Target, the BGL operon antiterminator BglG from Lactococcus (possibly one domain of it): MSDESNGFKKAKLVSSIINLVKYASMCELNTASIHYNRFLIHVRYFADRFFSNLLIDEADGLYKQMWHLYPIEMGIALRIAEYIMQTYQIKIPESELAYLGVHINRLIQYSSNGTKKGQILEK

Starting design, an 88-residue minibinder: NDERLIEKLADLIRKAREHAEDGDDMAQDLIEVMARAYERLRNGEDRRRTLNTLRVVLRKLARAFRRMGNDDMARLIEEVLREVEAAQ

Modelled complex:
Amino acid sequence: MSDESNGFKKAKLVSSIINLVKYASMCELNTASIHYNRFLIHVRYFADRFFSNLLIDEADGLYKQMWHLYPIEMGIALRIAEYIMQTYQIKIPESELAYLGVHINRLIQYSSNGTKKGQILEK
Amino acid sequence: NDERLIEKLADLIRKAREHAEDGDDMAQDLIEVMARAYERLRNGEDRRRTLNTLRVVLRKLARAFRRMGNDDMARLIEEVLREVEAAQ
């Protein structure tokens, strides 16, 4: 695959993921916020690994824990995985889905409140 | 009772955030999962599963800090991991 074709495919995958999360979360995303920009960066890193055949595939148990903590966000991550399977015929490892779930949760949590989520540690 | 463990987790989360701010994005993600599990433990929610979550996350986080060259943080994390394992 040529470098030009890869660049276009990366941009298309990133855009598709952003749109899926936007619609699945039912959240208005503030594209000027630091939380949105961090999410965009993480999705770009994922797309880079995807097209470089360097997806993270570790048997570490994190995926199961993420379903326990963030079931809604993991559902969105699965919709992303379904899109990728339909479009590219590639199965996304569970480790990558776990990390996508974390990124989605951080995005949704800050977007819904419009404020920075502070430490959840209160004494 | 989990009061000692809860206090150690609170302190660990604070320290880990300081040392991961400009570091590995995966470490930042793991710290936030730890913080979520800490909140559930503090609230008495689903203790057994929450301790399992902490065990998995702390092990991965210790490895992440060693990869970053921060053995001091990795040792602190491993001490808390031992406490989590003992509480199970």

The binder's second and third helices lie across a mostly helical site. There the target offers a nonpolar and aromatic patch (Leu62, Leu69, Tyr70, Tyr99), polar side chains (His42, Gln65, His68, His103) and an acidic loop (Glu58, Asp60). The target's C-terminal tail also meets the binder's first two helices.

All structures and outcomes here are computed, and none has been confirmed by experiment. Each variant is built on the best design so far, called the parent, and residues belong to the binder unless identified as the target's.

Is the target predicted to be bound less tightly after p.Arg49Trp and p.Val56Glu? In helix 3, Arg49 rests against target His68, and Val56 against target Gly61, Leu62 and Gln65. Yes, far less tightly, the prediction says. No reliable pose emerges, so there are no new contacts to inspect. A charge pressed against target Leu62 could be costly, as could the bulky tryptophan.

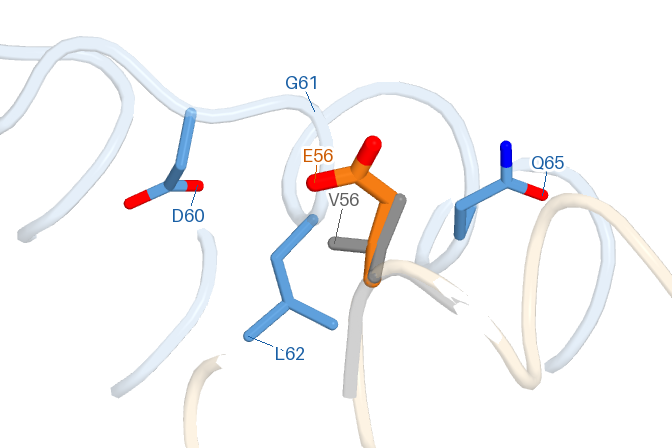
Substitution p.Val56Glu, with the old side chain in gray, the new one in orange, and target Asp60, Gly61, Leu62 and Gln65 in blue. In every panel, a dashed line is a polar contact in that particular model; some don't hold up in repeat predictions, and the text doesn't count them.

Would p.Leu30Glu, p.Arg49Met and p.Val57Thr strengthen the binder's modelled grip? Leu30 in helix 2 has no steady target contact, while in helix 3 Arg49 meets target His68 and Val57 grazes target Leu62. No, the predicted grip is much weaker, and the binder cannot be placed with confidence. Making two nonpolar positions more polar may disturb the packing of its helices.

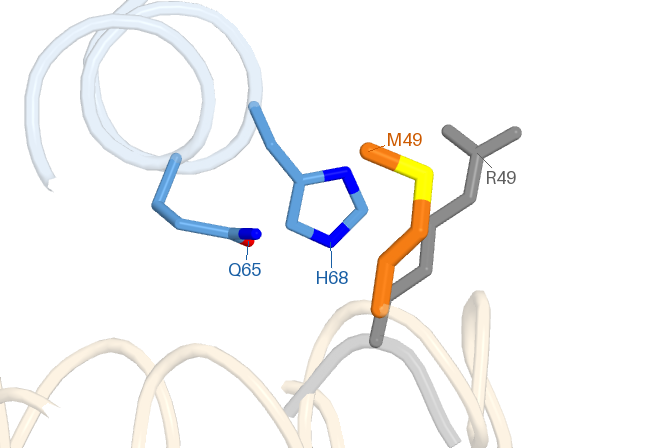
Substitution p.Arg49Met beside target Gln65 and His68.

Would p.Arg14Asp and p.Gln28Lys tighten or loosen the predicted grip? Arg14 in helix 1 sits near the like-charged target Lys123, and Gln28 in helix 2 hydrogen-bonds to target Arg38. Loosen it, in the model. Asp14 finds no steady partner, Lys28 only brushes target Arg38 and Arg106, and Ala35 and Tyr38 lose contacts with the target's tail. Trading a hydrogen bond for a positive charge near two arginines may outweigh any repulsion relieved at position 14.

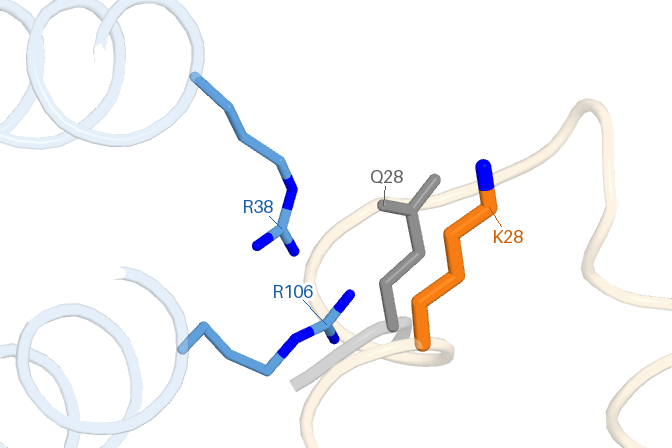
Substitution p.Gln28Lys with target Arg38 and Arg106.

Would you expect p.Val33Ser, p.Glu39Phe and p.Arg40Lys to help the binder engage? Along helix 2, Val33 touches target Tyr70, Glu39 lies against target Ile120, and Arg40 skims target His68 and Leu69. No, they are expected to hinder it badly. Without a dependable pose the cause is unclear, though serine would give the target's tyrosine ring less nonpolar surface than valine does.

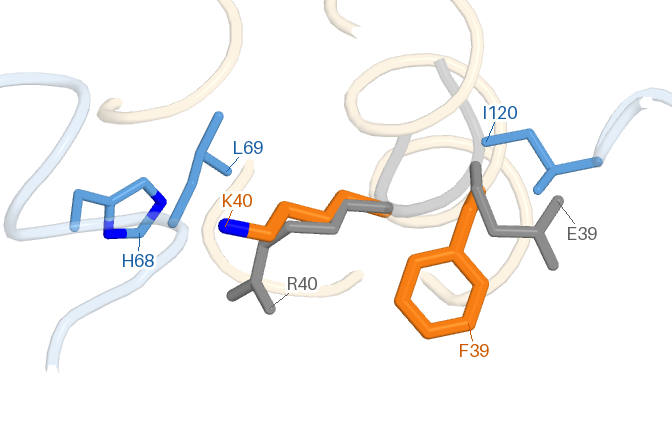
Substitutions p.Glu39Phe and p.Arg40Lys, overlaid on the parent's pose, with target His68, Leu69 and Ile120.

True or false: with p.Ala35Lys and p.Arg49Lys, the binder is no longer predicted to bind as well as the parent? Ala35 in helix 2 contacts target Ile120, and Arg49 contacts target His68. False; predicted binding is about the same, and the parent stays. Lys49 still leans on target His68, suggesting that one long, positive side chain can replace another. Lys35 just reaches target Leu121 and Glu122, Arg36 gains a hydrogen bond to the backbone of target Leu69, and Val56 leaves target Gly61.

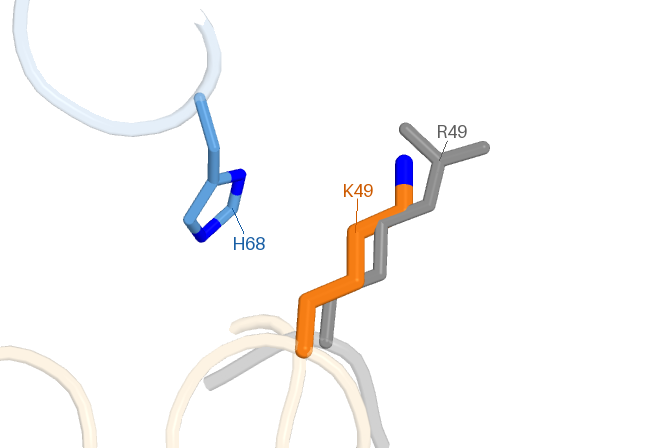
Substitution p.Arg49Lys next to target His68.

Is the target expected to be held less tightly after p.Asp25Glu and p.Arg63Lys? Asp25 in helix 2 sits against target His42, while Arg63 in helix 3 has no steady target contact. No, the modelled hold is far tighter, and this variant becomes the parent. Glu25 hydrogen-bonds to and packs against both target His42 and His103, while Lys63 stays out of contact. Asp29 gains packing with target Tyr99 and His103, and Val33 with target Met66, although Val56 leaves target Gly61 and Lys60 loses its hydrogen bond to target Tyr99. Glutamate's extra methylene plausibly lets it span the two histidines, but neither substitution is tested alone.

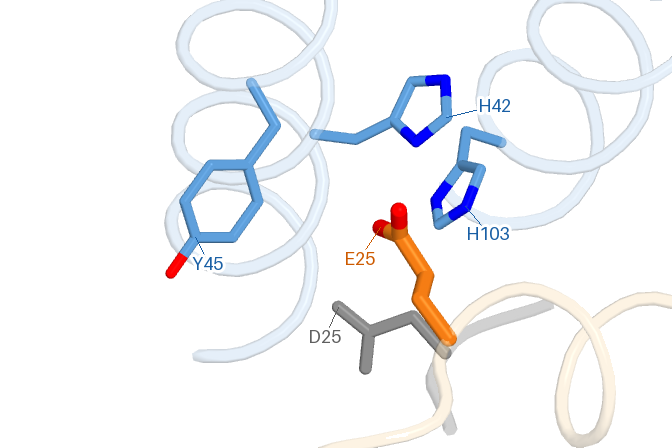
Substitution p.Asp25Glu among target His42, Tyr45 and His103.

Would p.Met26Phe and p.Arg40Met strengthen the computed grip? In helix 2, Met26 lies on target Tyr99, and Arg40 lightly touches target His68 and Leu69. No, they weaken it in the prediction. Phe26 reaches target Ile56 as well as Tyr99, and Met40 stays peripheral. Glu25 gains a salt bridge to target Arg49 but loses packing on target His103, and Arg17 lets go of the target's tail. The rigid ring may nudge its neighbours out of place.

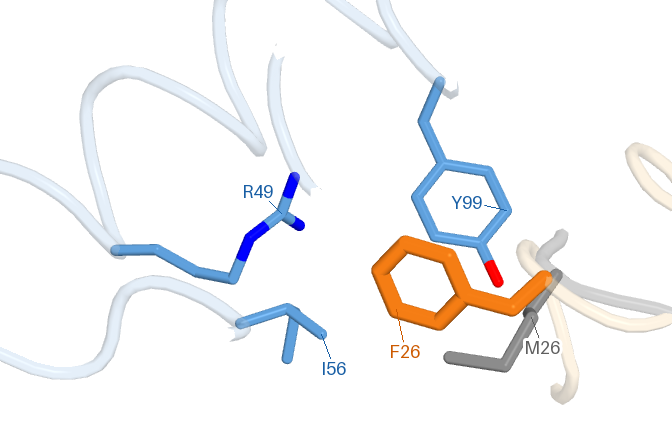
Substitution p.Met26Phe with the target's Arg49, Ile56 and Tyr99.

Would p.Asp29Tyr, p.Tyr38Phe and p.Val56Ser tighten or loosen the modelled hold? In helix 2, Asp29 nestles among target Tyr99, Val102 and His103, hydrogen-bonding to the last, and Tyr38 meets target Ile120 and Leu121. Val56 touches target Leu62 and Gln65. Loosen it greatly, by the prediction, leaving no trustworthy pose. Tyrosine may be too large for the aspartate's niche, and serine gives up valine's nonpolar surface.

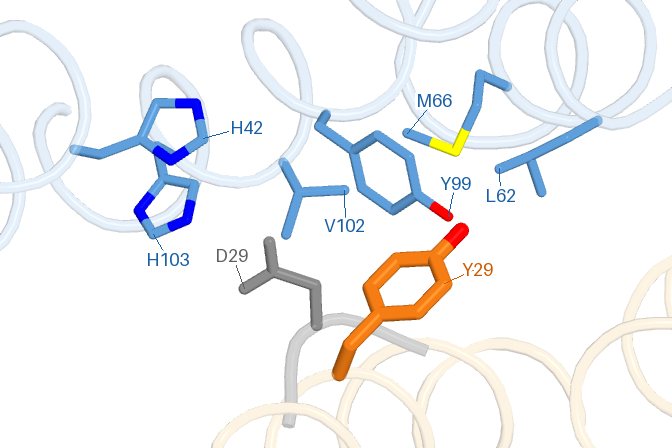
Substitution p.Asp29Tyr, overlaid on the parent's pose, with target His42, Leu62, Met66, Tyr99, Val102 and His103.

Would you expect p.Met26Leu, p.Asp46Glu and p.Arg59Glu to help? Met26 touches target Tyr99, the loop residue Asp46 touches target His68, and Arg59 in helix 3 has no steady target partner. No, predicted engagement is far poorer. Yet Leu26 keeps its contact, Glu46 adds a hydrogen bond to target His68, and Glu59 remains unengaged. The losses come in helix 1, where Ala10, Ile13 and Arg17 shed contacts with the target's tail. The local contacts do not explain so large a drop.

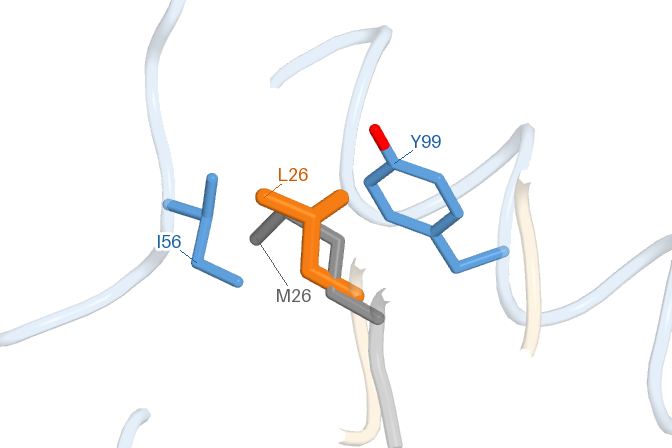
Substitution p.Met26Leu beside target Ile56 and Tyr99.

True or false: with p.Glu7Gln, p.Asn52Glu and p.Thr53Ser, the binder is predicted to fall behind the parent? Glu7 in helix 1 makes no steady target contact. In helix 3, Asn52 grazes target Gln65, while Thr53 hydrogen-bonds to that glutamine and packs against it and target Leu69. False; it is predicted to bind better, and all three substitutions carry forward. The new residues keep the old contact pattern, but Glu32 gains a backbone hydrogen bond to target Tyr70, Val33 packs against that ring, and Ala37 meets target Leu69. Ala10 and Arg17 lose contacts with the target's tail. The smaller serine may let helix 2 settle closer, though the charge changes could also contribute.

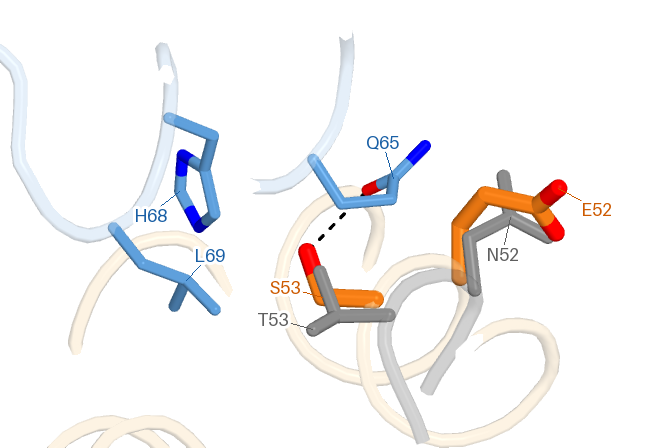
Substitutions p.Thr53Ser and p.Asn52Glu with target Gln65, His68 and Leu69.

Is the target predicted to be bound less tightly after p.Arg40Lys and p.Lys60Val? Arg40 skims target His68 and Leu69. Lys60 in helix 3 forms salt bridges with target Glu58 and Asp60 and lies along target Leu62. Yes, less tightly in the model. Lys40 packs more closely on the same partners, but Val60 only touches target Asp60, and Glu25 and Asp29 lose contacts with target His103. A short, neutral side chain cannot pair with the acidic loop, which is the likely cost.

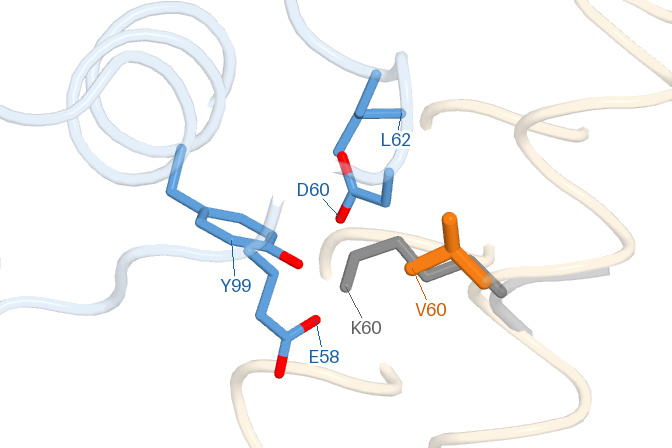
Substitution p.Lys60Val facing target Glu58, Asp60, Leu62 and Tyr99.

Would p.Lys60Val strengthen the predicted grip alongside p.His19Asn and p.Glu52Asn? Lys60 pairs with the target's acidic loop, His19 in helix 1 has no steady target contact, and Glu52 brushes target Gln65. No, the computed grip weakens. Neither asparagine adds a contact, while the salt bridges and the same contacts with target His103 vanish again. Matching losses with different companions point to Val60 as the probable cause.

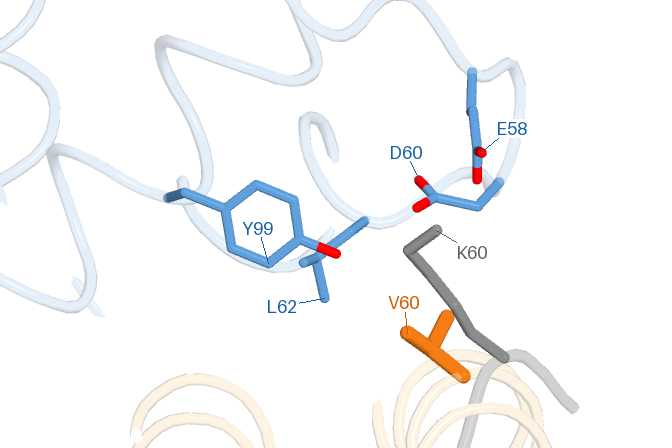
Substitution p.Lys60Val in this variant, with target Glu58, Asp60, Leu62 and Tyr99.

Would p.Leu30Ala, p.Arg36Val and p.Lys60Tyr tighten or loosen the computed grip? In this parent's helix 2, Leu30 rests on target Leu62 and Tyr99, while Arg36 lies across target Leu69 and Tyr70 and hydrogen-bonds to that leucine's backbone. Lys60 holds the target's acidic loop. Loosen it sharply, the model suggests, with no convincing pose. Each substitution plausibly removes something useful: nonpolar bulk, a hydrogen bond donor or a complementary charge.

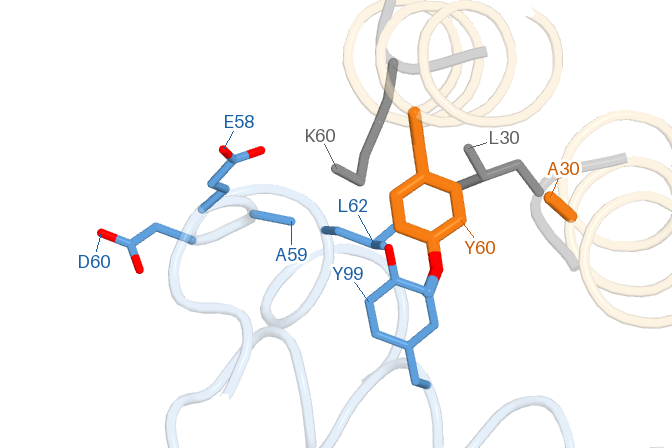
Substitutions p.Lys60Tyr and p.Leu30Ala with target Glu58, Ala59, Asp60, Leu62 and Tyr99.

Would you expect p.Arg36Val, p.Arg49Tyr and p.Lys60Leu to aid engagement? Arg36 meets target Leu69 and Tyr70, Arg49 meets target His68, and Lys60 bridges target Glu58 and Asp60. No, they are expected to hinder it severely, and the binder's placement becomes uncertain. Leucine might mimic lysine's carbon chain but cannot form its salt bridges, and losing the two arginines may add to the damage.

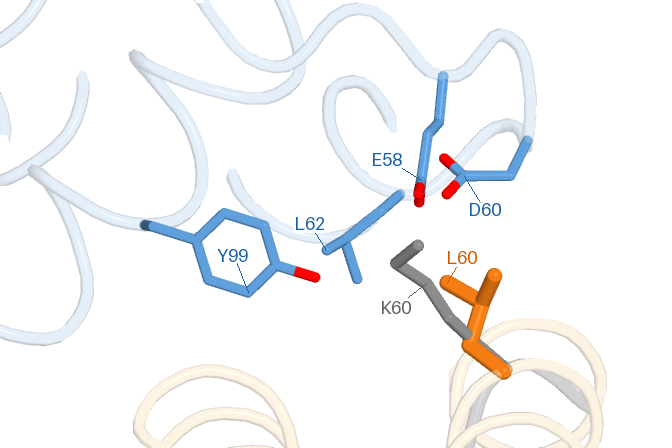
Substitution p.Lys60Leu, overlaid on the parent's pose, with target Glu58, Asp60, Leu62 and Tyr99.

True or false: with p.Glu39Ser, p.Arg49Glu and p.Glu52Asp, the binder is no longer expected to match the parent? Glu39 now lacks a steady target contact, Arg49 rests on target His68, and Glu52 grazes target Gln65. True, it is predicted to bind less well. Contacts at those positions look unchanged, but Asp29 loses packing with target His103, and Leu30 with target Leu62. Reversing the charge at position 49, near the binder's own Asp46 and Asp52, may shift the fit, though the contacts do not establish this.

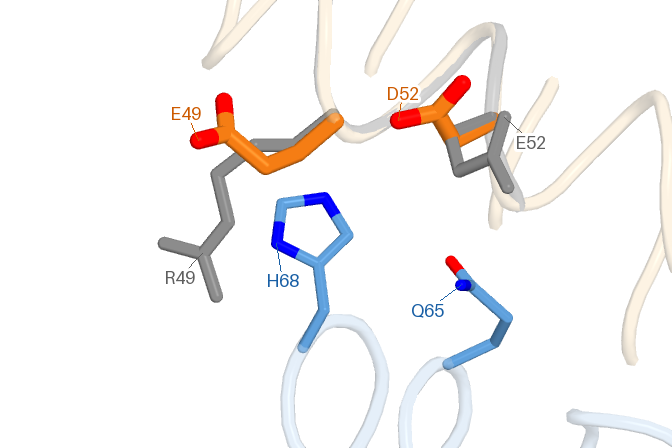
Substitutions p.Arg49Glu and p.Glu52Asp near target Gln65 and His68.

Is the target expected to be held less tightly after p.Arg40Lys and p.Arg42Ala? In helix 2, Arg40 just reaches target His68 and Leu69, and Arg42 has no steady target partner. No, about equally tightly in the prediction, so the parent is kept. Lys40 packs against both target residues, and Ala42 stays unengaged. Lysine thus seems tolerated at position 40, further implicating Val60 in their earlier pairing.

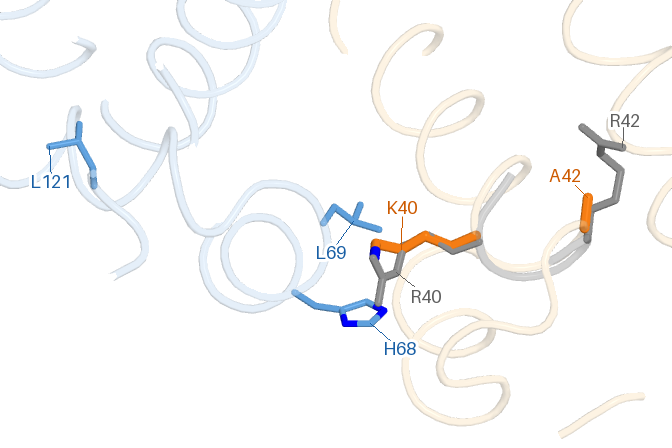
Substitutions p.Arg40Lys and p.Arg42Ala with target His68, Leu69 and Leu121.

Would p.Asp29Glu, p.Ala37Glu and p.Glu52Lys strengthen the predicted grip? Asp29 fits against target Tyr99, Val102 and His103, Ala37 in helix 2 sits on target Leu69, and Glu52 brushes target Gln65. No, the modelled grip is far weaker, and no clear pose remains. Position 29 may lack room for a longer acid, and Glu37 would push a charge against a leucine, but the three effects cannot be separated.

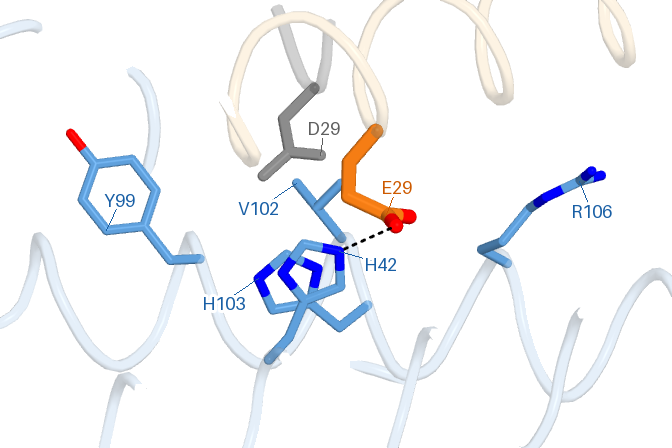
Substitution p.Asp29Glu among target His42, Tyr99, Val102, His103 and Arg106.

The best design overall carries p.Glu7Gln, p.Asp25Glu, p.Asn52Glu, p.Thr53Ser and p.Arg63Lys. Its interface is confidently modelled, and its predicted binding is far better than that of the starting design.

Its sequence: NDERLIQKLADLIRKAREHAEDGDEMAQDLIEVMARAYERLRNGEDRRRTLESLRVVLRKLAKAFRRMGNDDMARLIEEVLREVEAAQ

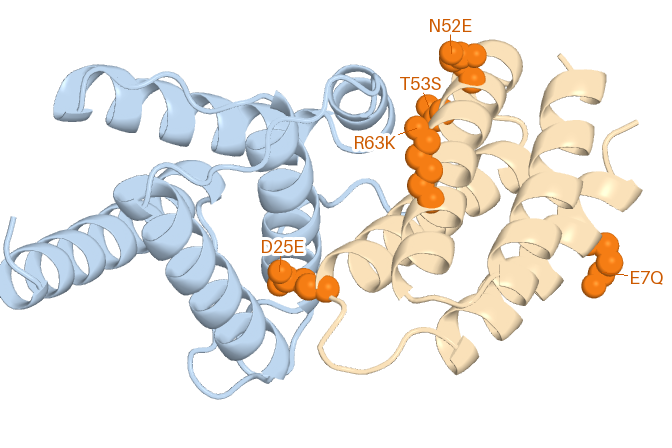
The whole final complex, with the target in pale blue, the binder in pale orange and side chains that differ from the start as orange spheres.

Against this target, the predictions favor an interface carried by helices 2 and 3. In helix 2, they favor a glutamate at position 25 that spans target His42 and His103, and a compact aspartate at 29. Nonpolar Met26, Leu30, Val33 and a small Ala37 cover target Leu62, Met66, Leu69, Tyr70 and Tyr99, while Arg36 reaches the target's backbone. In helix 3, they favor arginine or lysine at 49 beside target His68, a small hydroxyl side chain at 53 for target Gln65, valine at 56, and lysine at 60 for target Glu58 and Asp60.

The predictions most clearly disfavor losing the positive charge at position 60. Because substitutions always come in groups, the other cautions are more tentative: avoid enlarging residue 29, replacing the flexible Met26, or putting polar or charged side chains at 30, 33, 37 and 56, where the binder meets the target's nonpolar surface.